# Minibinder variants against a halobacterial output domain

The target is a halobacterial output domain-containing protein from Natrialbaceae.

Target sequence: MTADDQSATDPLWTDLLEDARAIAEEYREDGWDAVVLEPTDVSPVERDERVGLDVAVSAAEYEVVHDLVEEGDVTITEADVYYRPLAEEGSDQRVALTVERDDASETAIFVPLEYDVTACKSVFETALLEEELLTHVTTESTDQWVSFSHDDPSLFLEESDVRAWRPETE

Starting binder: HHLFWPRERVSIELLEFRGRPIRVVIERIYEDGRVYFVVRVFGFDGKRYIAAAVARAETEEEAWRRAEELVEEVRAALR

In silico complex, binder last:
């Protein structure tokens, strides 16, 4: 099994993408320019150059995001987080939809995320202490990324995530 | 009809107990036509949290009362 296979057949991922597209269409009906990404992987990164969640997208999707943020008049000033209550306890799989918005230009970037909360534990610990989770949109074909900041990392966690982390497993 | 619902932060506080940070977060949860609150409190040693507590509340006022209780719980665990 590859990371790509998990995304293609996962009912939770399918539901997330369908909602992302539907909400984005509501934005477009209200006059917004909305882009919906389809990441292929979300993984923790803790390196000198960046800390947070790496969100791998296609080269074409990366180019769209990069051009909006780096070359255009878009300044992301708000982010929303959507979640789905867990159907089963005990799973390390998490999904969230982030919506990165610039209200002034009416531009929104929809970033569906599927991640392993245990694998991301150290990233979330740092983010909770610092009050900042960064998501880094990147692609396999470049050493560059576009970062989005979230000032409440706990929006990405379920209630059980807090209780599942045992002190002795350090 | 959507299966995913927005979340939002209501408040966050940084406290300290014996040189260890304590983070208090209150969040408003929208779920299937209902609104409720989740209170989370984390106690840290360095960059890692070593104590945590969570509670639900039906109102923002209740959430703050629960936050005070959870802070004391986390302080006890940090001792």
């Amino acid at each position: 099994m590859t990371a790509d296979d998990q995304s293609a057949t996962d009912p939770l991922w399918t539901d997330l993408l369908e909602d992302a597209r539907a909400i984005a269409e509501e934005y477009r009906e209200d006059g917004w320019d909305a882009v919906v990404l389809e990441p292929t992987d979300v993984s923790p990164v803790e390196r000198d150059e960046r800390v947070g969640l790496d969100v791998a997208v296609s080269a074409a999707e990366y180019e769209v995001v990069h051009d909006l943020v780096e070359e255009g008049d878009v300044t992301i000033t708000e982010a929303d987080v959507y979640y789905r209550p867990l159907a089963e306890e005990g799973s390390d799989q998490r999904v969230a939809l982030t919506v990165e918005r610039d209200d002034a230009s009416e531009t929104a970037i929809f970033v569906p995320l599927e991640y392993d909360v245990t694998a991301c534990k150290s990233v979330f610990e740092t983010a909770l202490l610092e009050e900042e989770l960064l998501t880094h949109v990147t692609t396999e074909s470049t050493d560059q990324w576009v970062s989005f900041s979230h000032d409440d990392p706990s929006l990405f966690l379920e209630e059980s995530d807090v209780r599942a982390w045992r002190p002795e497993t350090e | 009809h959507h299966l995913f619902w927005p979340r939002e932060r209501v408040s966050i506080e940084l406290l300290e107990f014996r040189g260890r940070p304590i983070r208090v977060v209150i969040e408003r949860i929208y779920e299937d036509g209902r609104v409720y609150f989740v209170v989370r409190v984390f106690g840290f040693d360095g960059k890692r949290y070593i104590a945590a507590a969570v509670a639900r509340a039906e109102t923002e006022e209740e959430a703050w009362r629960r936050a005070e209780e959870l802070v004391e719980e986390v302080r006890a665990a940090l001792r």

All structures and binding outcomes here are computational predictions, and none has been measured.

## R23I

The complex with R23I is predicted to be looser than with the starting design, which remains the current lead. On the binder's second strand, Arg23 hydrogen-bonds to the backbone of target Leu128 and Leu129 and forms a salt bridge with Glu131. Isoleucine can do neither, which may explain why the variant has no reliable docking position.

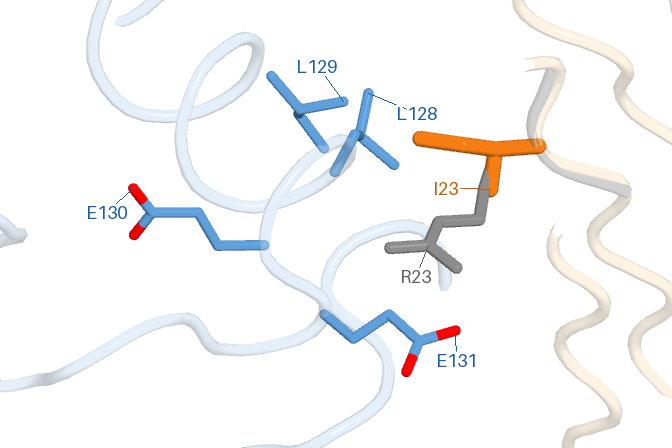
R23I laid onto the earlier pose near target Leu128, Leu129 and Glu131, with the old side chain gray, the new one orange and target residues blue. Throughout, dashed lines are the polar contacts of just the one model drawn; the text goes by what most predictions agree on, which may be fewer bonds.

## F4E

F4E hurts predicted binding badly. The binder's Phe4, on the first strand, nestles among target Asp15, Leu16, Asp19, Tyr83, Arg84 and Val95. The variant's placement is uncertain, but a carboxylate probably suits neither the hydrophobic side chains there nor the two aspartates.

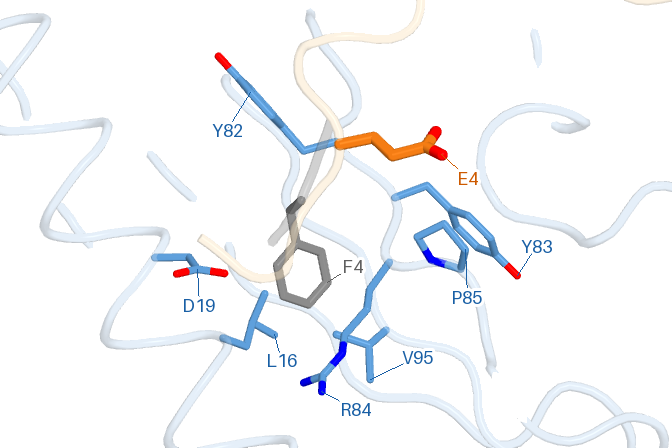
F4E with target Leu16, Asp19, Tyr83, Arg84 and Val95.

## Y36W

The Y36W variant is expected to engage the target about as strongly as the current lead, and is not kept. The binder's third-strand Tyr36 only grazes target Tyr83, and tryptophan finds no lasting contact. A few interactions shift elsewhere, but this position looks peripheral.

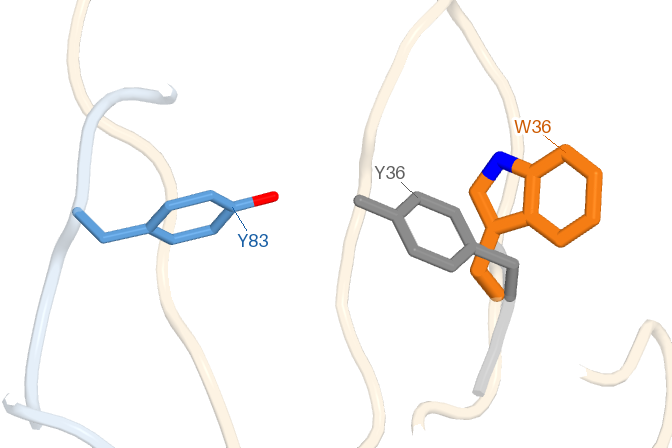
Y36W beside target Tyr83.

## L3P

Against the current lead, L3P is computed to bind far more weakly. Leu3, in the binder's N-terminal loop, rests against target Asp15, and with proline the binding mode becomes unclear. Proline removes a backbone NH and restricts the chain, so it may also disturb the seating of neighboring Phe4.

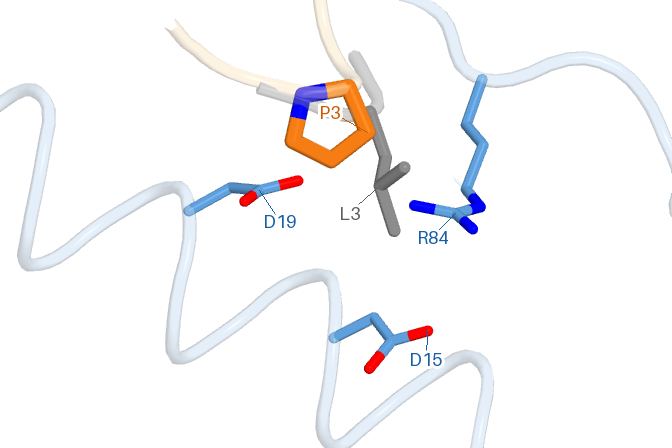
L3P with target Asp15, Asp19 and Arg84.

## F4H

F4H strongly disfavors modelled binding. Histidine keeps a flat ring, yet the binder no longer docks convincingly. The smaller, more polar imidazole is presumably a poor substitute for phenylalanine against target Leu16 and Val95.

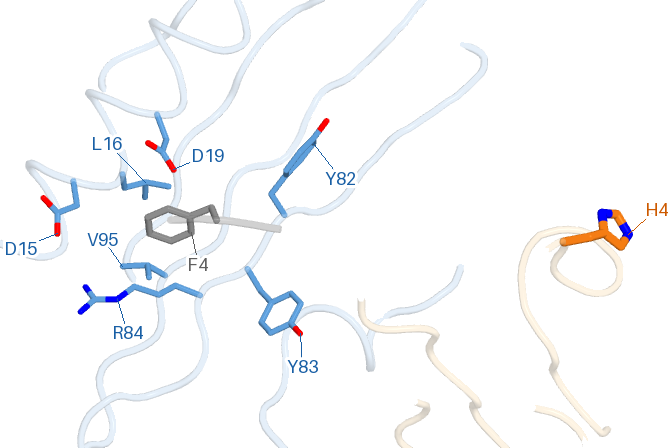
F4H laid onto the earlier pose among target Leu16, Asp19, Tyr83 and Val95.

## I29R

The I29R variant is predicted to associate much less readily than the current lead. Ile29, on the binder's second strand, lies against target Tyr83. A long, charged side chain may spoil that compact nonpolar contact, though the new pose is too uncertain to show how.

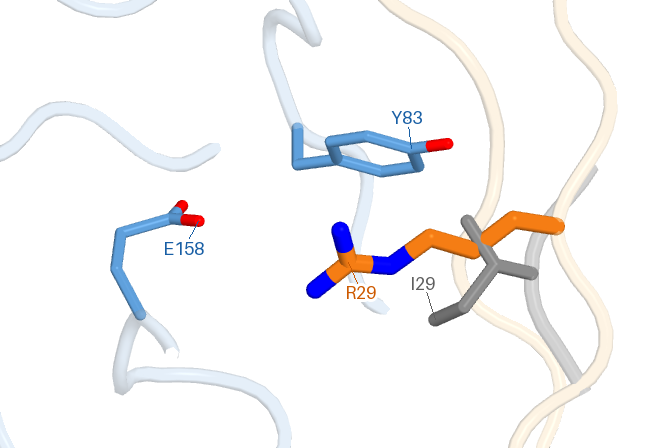
I29R with target Tyr83 and Glu158.

## R23K

With R23K, the modelled complex is far looser than with the current lead, and its geometry is unreliable. Lysine keeps the charge that pairs with target Glu131, so charge alone seems insufficient. Like isoleucine, it lacks the branched guanidinium that can reach the backbone of both target Leu128 and Leu129. The contacts do not explain why lysine costs more than isoleucine.

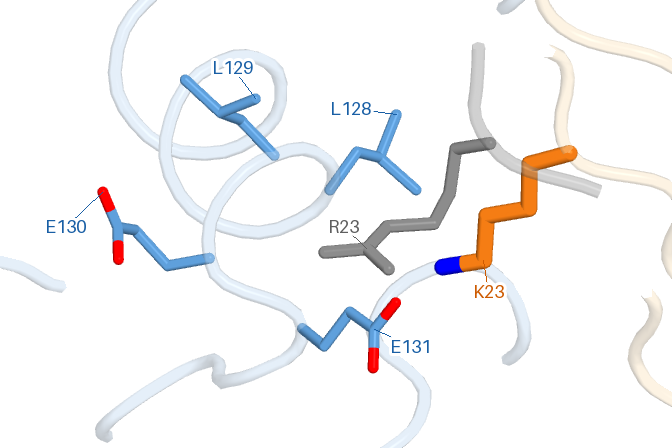
R23K with target Leu128, Leu129 and Glu131.

## F44M

F44M sharply reduces predicted binding. Phe44, on the binder's third strand, covers Leu128 and Leu129 on a target helix. The methionine variant cannot be placed with confidence, suggesting that these leucines need a broad, rigid surface as well as hydrophobicity.

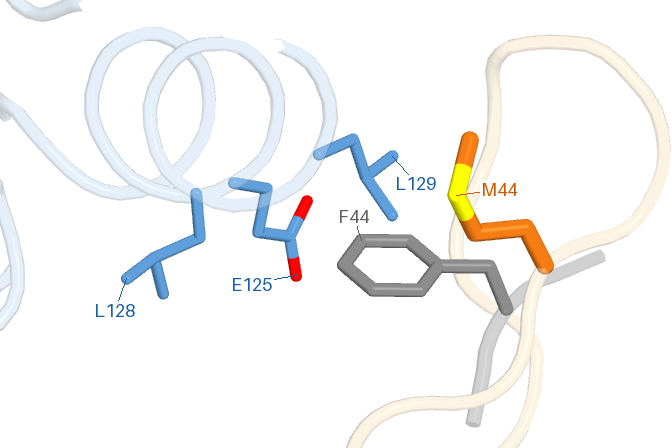
F44M with target Glu125, Leu128 and Leu129.

## R40M

The R40M variant is expected to engage the target far more strongly, and becomes the current lead. The binder's third-strand Arg40 touches target Ser154, Leu157 and Val162 and hydrogen-bonds to the backbone of Leu157 and Glu158. Methionine keeps only the packing against Leu157 and Val162.

My reading is that this patch prefers a nonpolar partner, and arginine's hydrogen bonds do not repay the cost of partly burying its charge. New contacts from binder Leu14 to target Glu131 and binder Val38 to target Glu159 may contribute, although binder Arg23 loses some of its own.

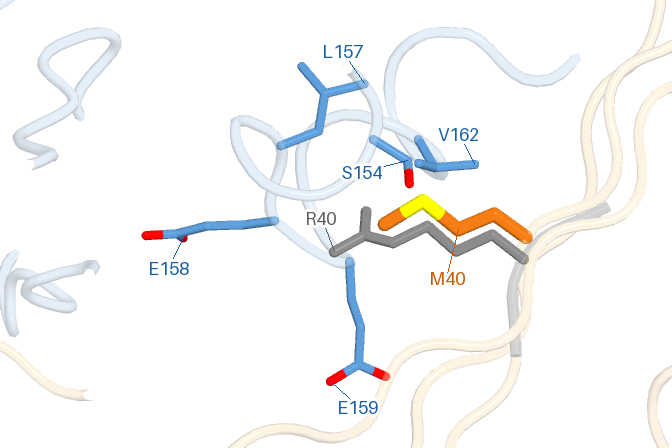
R40M with target Ser154, Leu157, Glu158 and Val162.

## V54I

Compared with the current lead, which now carries Met40, V54I gives weaker computed binding. The binder's fourth-strand Val54 meets target Glu159, Val162 and Arg163. Isoleucine loses Val162, and binder Val38 loses target Glu159, so the extra methyl group may prevent a close fit against this helix.

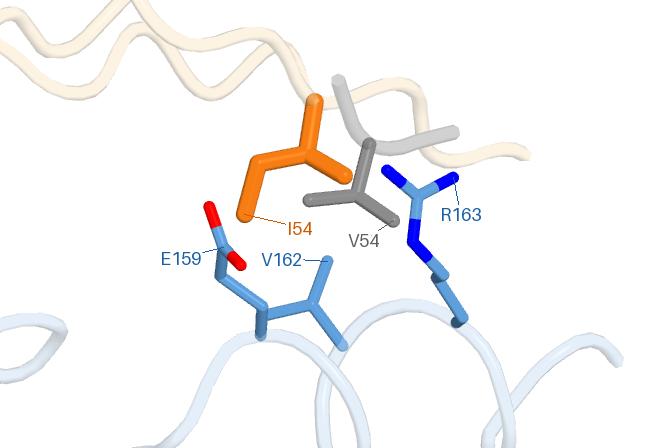
V54I with target Glu159, Val162 and Arg163.

## Y49I

Y49I favors predicted binding and joins R40M in the current lead. Tyr49, on the binder's fourth strand, lies against target Lys121, Glu125 and Trp165. Isoleucine gives up Lys121, keeps the other two and adds a backbone hydrogen bond to Glu125. A smaller, β-branched residue plausibly helps the strand settle here. Among other shifts, binder Arg9 gains a salt bridge to target Glu131, and binder Arg23 recovers its bond to target Leu128.

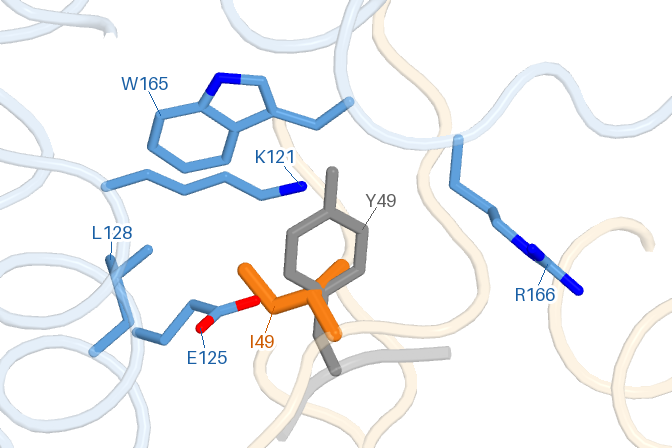
Y49I with target Lys121, Glu125 and Trp165.

## I49V

The I49V variant is modelled to associate about as readily as the current lead, so Ile49 stays. Valine preserves the backbone hydrogen bond to target Glu125 and the packing against Glu125 and Trp165. Binder Ala52 picks up target Trp165 and Arg166 without clear benefit. Either β-branched hydrophobic residue appears to serve.

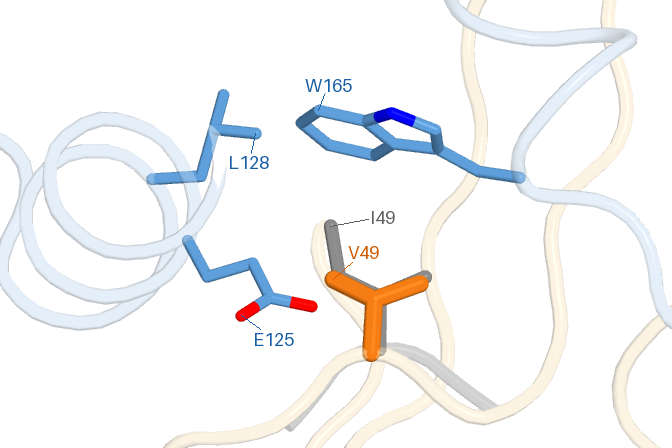
I49V with target Glu125, Leu128 and Trp165.

## F4D

The complex bearing F4D is predicted to be looser than with the current lead. Aspartate holds none of phenylalanine's contacts, which at this step include target Leu16, Tyr82, Val95 and Leu97. Binder Leu3 and Trp5 find new packing on target Tyr82, but the backbone pairing of binder Trp5 with target Tyr83 is lost. As with glutamate and histidine, a polar group seems ill suited to this pocket.

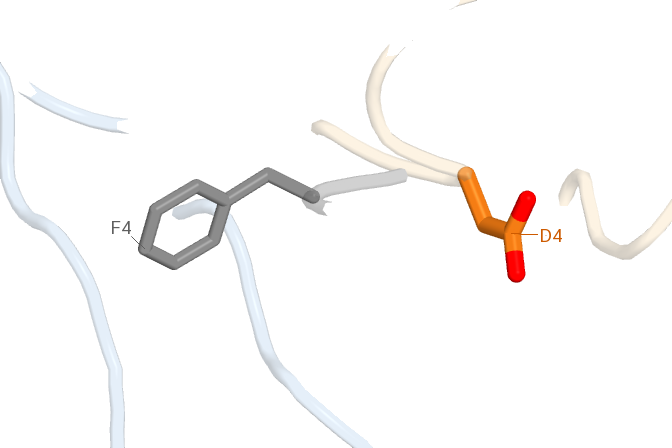
F4D with the old binder laid onto the new pose and no target residue close enough to draw.

## I50V

I50V neither helps nor hurts computed binding appreciably, and is left behind. The binder's fourth-strand Ile50 has no persistent target contact, and valine merely brushes target Pro167, so there is probably little at stake.

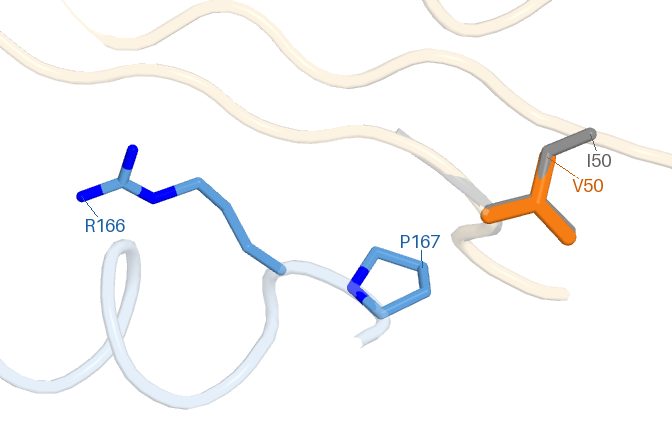
I50V near target Arg166 and Pro167.

## E27N

The E27N variant is expected to engage the target more strongly, and the change enters the current lead. The binder's second-strand Glu27 contacts and hydrogen-bonds to target Ser154 and Leu155. Asparagine retains the bond to Ser154 and the packing against Leu155, while binder His2 gains a contact with target Ile23. With fewer local contacts, the benefit may come from removing a negative charge facing an acidic target.

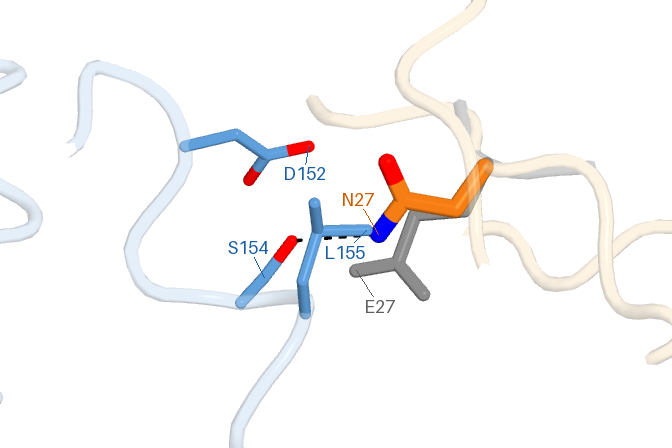
E27N with target Asp152, Ser154 and Leu155.

## R56E

R56E is about equivalent to the current lead in predicted binding, and Arg56 is retained. This fourth-strand binder residue forms a salt bridge with target Glu159. Glutamate still touches Glu159 but brings like charges together. The contacts do not explain this tolerance, though solvent may screen the pair.

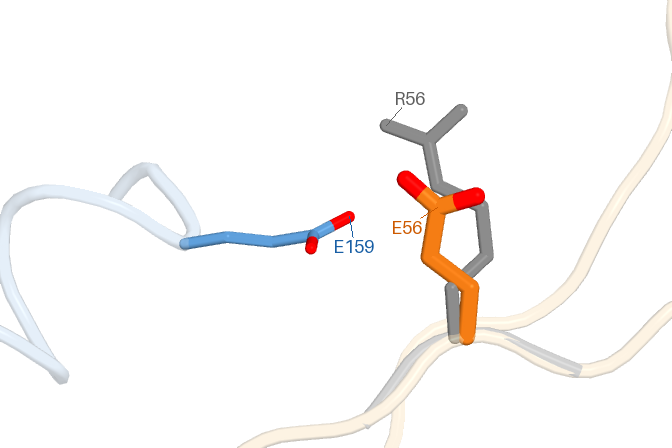
R56E beside target Glu159.

## R40M+Y49I+E27N

The best design carries R40M+Y49I+E27N. It is predicted to bind far better than the start, with a confidently modelled interface.

Final binder: HHLFWPRERVSIELLEFRGRPIRVVINRIYEDGRVYFVVMVFGFDGKRIIAAAVARAETEEEAWRRAEELVEEVRAALR

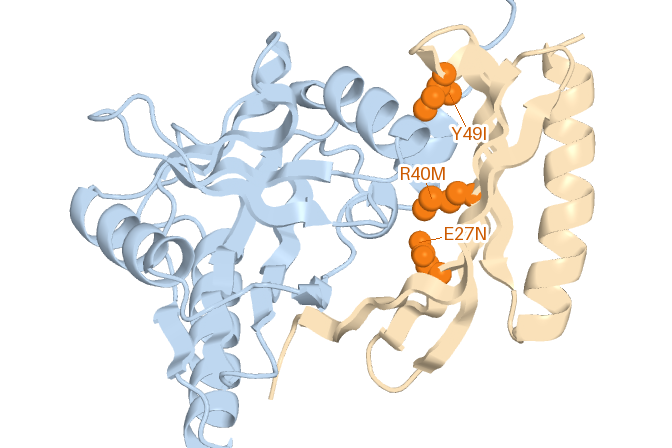
The final complex, with the target pale blue, the binder pale orange and the side chains changed by R40M+Y49I+E27N as orange spheres.

The predictions favor a binder sheet whose first strand pairs with the backbone of target Val81 and Tyr83, supported by well-fitted hydrophobic side chains. On the binder, they favor Phe4 in the pocket by target Leu16 and Val95, Phe44 over target Leu128 and Leu129, and Met40 against target Leu157 and Val162. Binder position 49 does well with isoleucine or valine beside target Trp165, while 54 prefers valine to isoleucine.

Among the binder's polar residues, they favor Arg23 for the backbone of target Leu128 and Leu129, and neutral Asn27 for target Ser154. Binder positions 36, 50 and 56 tolerate the changes tried. The predictions argue against polar residues at 4, proline at 3, isoleucine or lysine at 23, arginine at 29 or 40, and methionine at 44.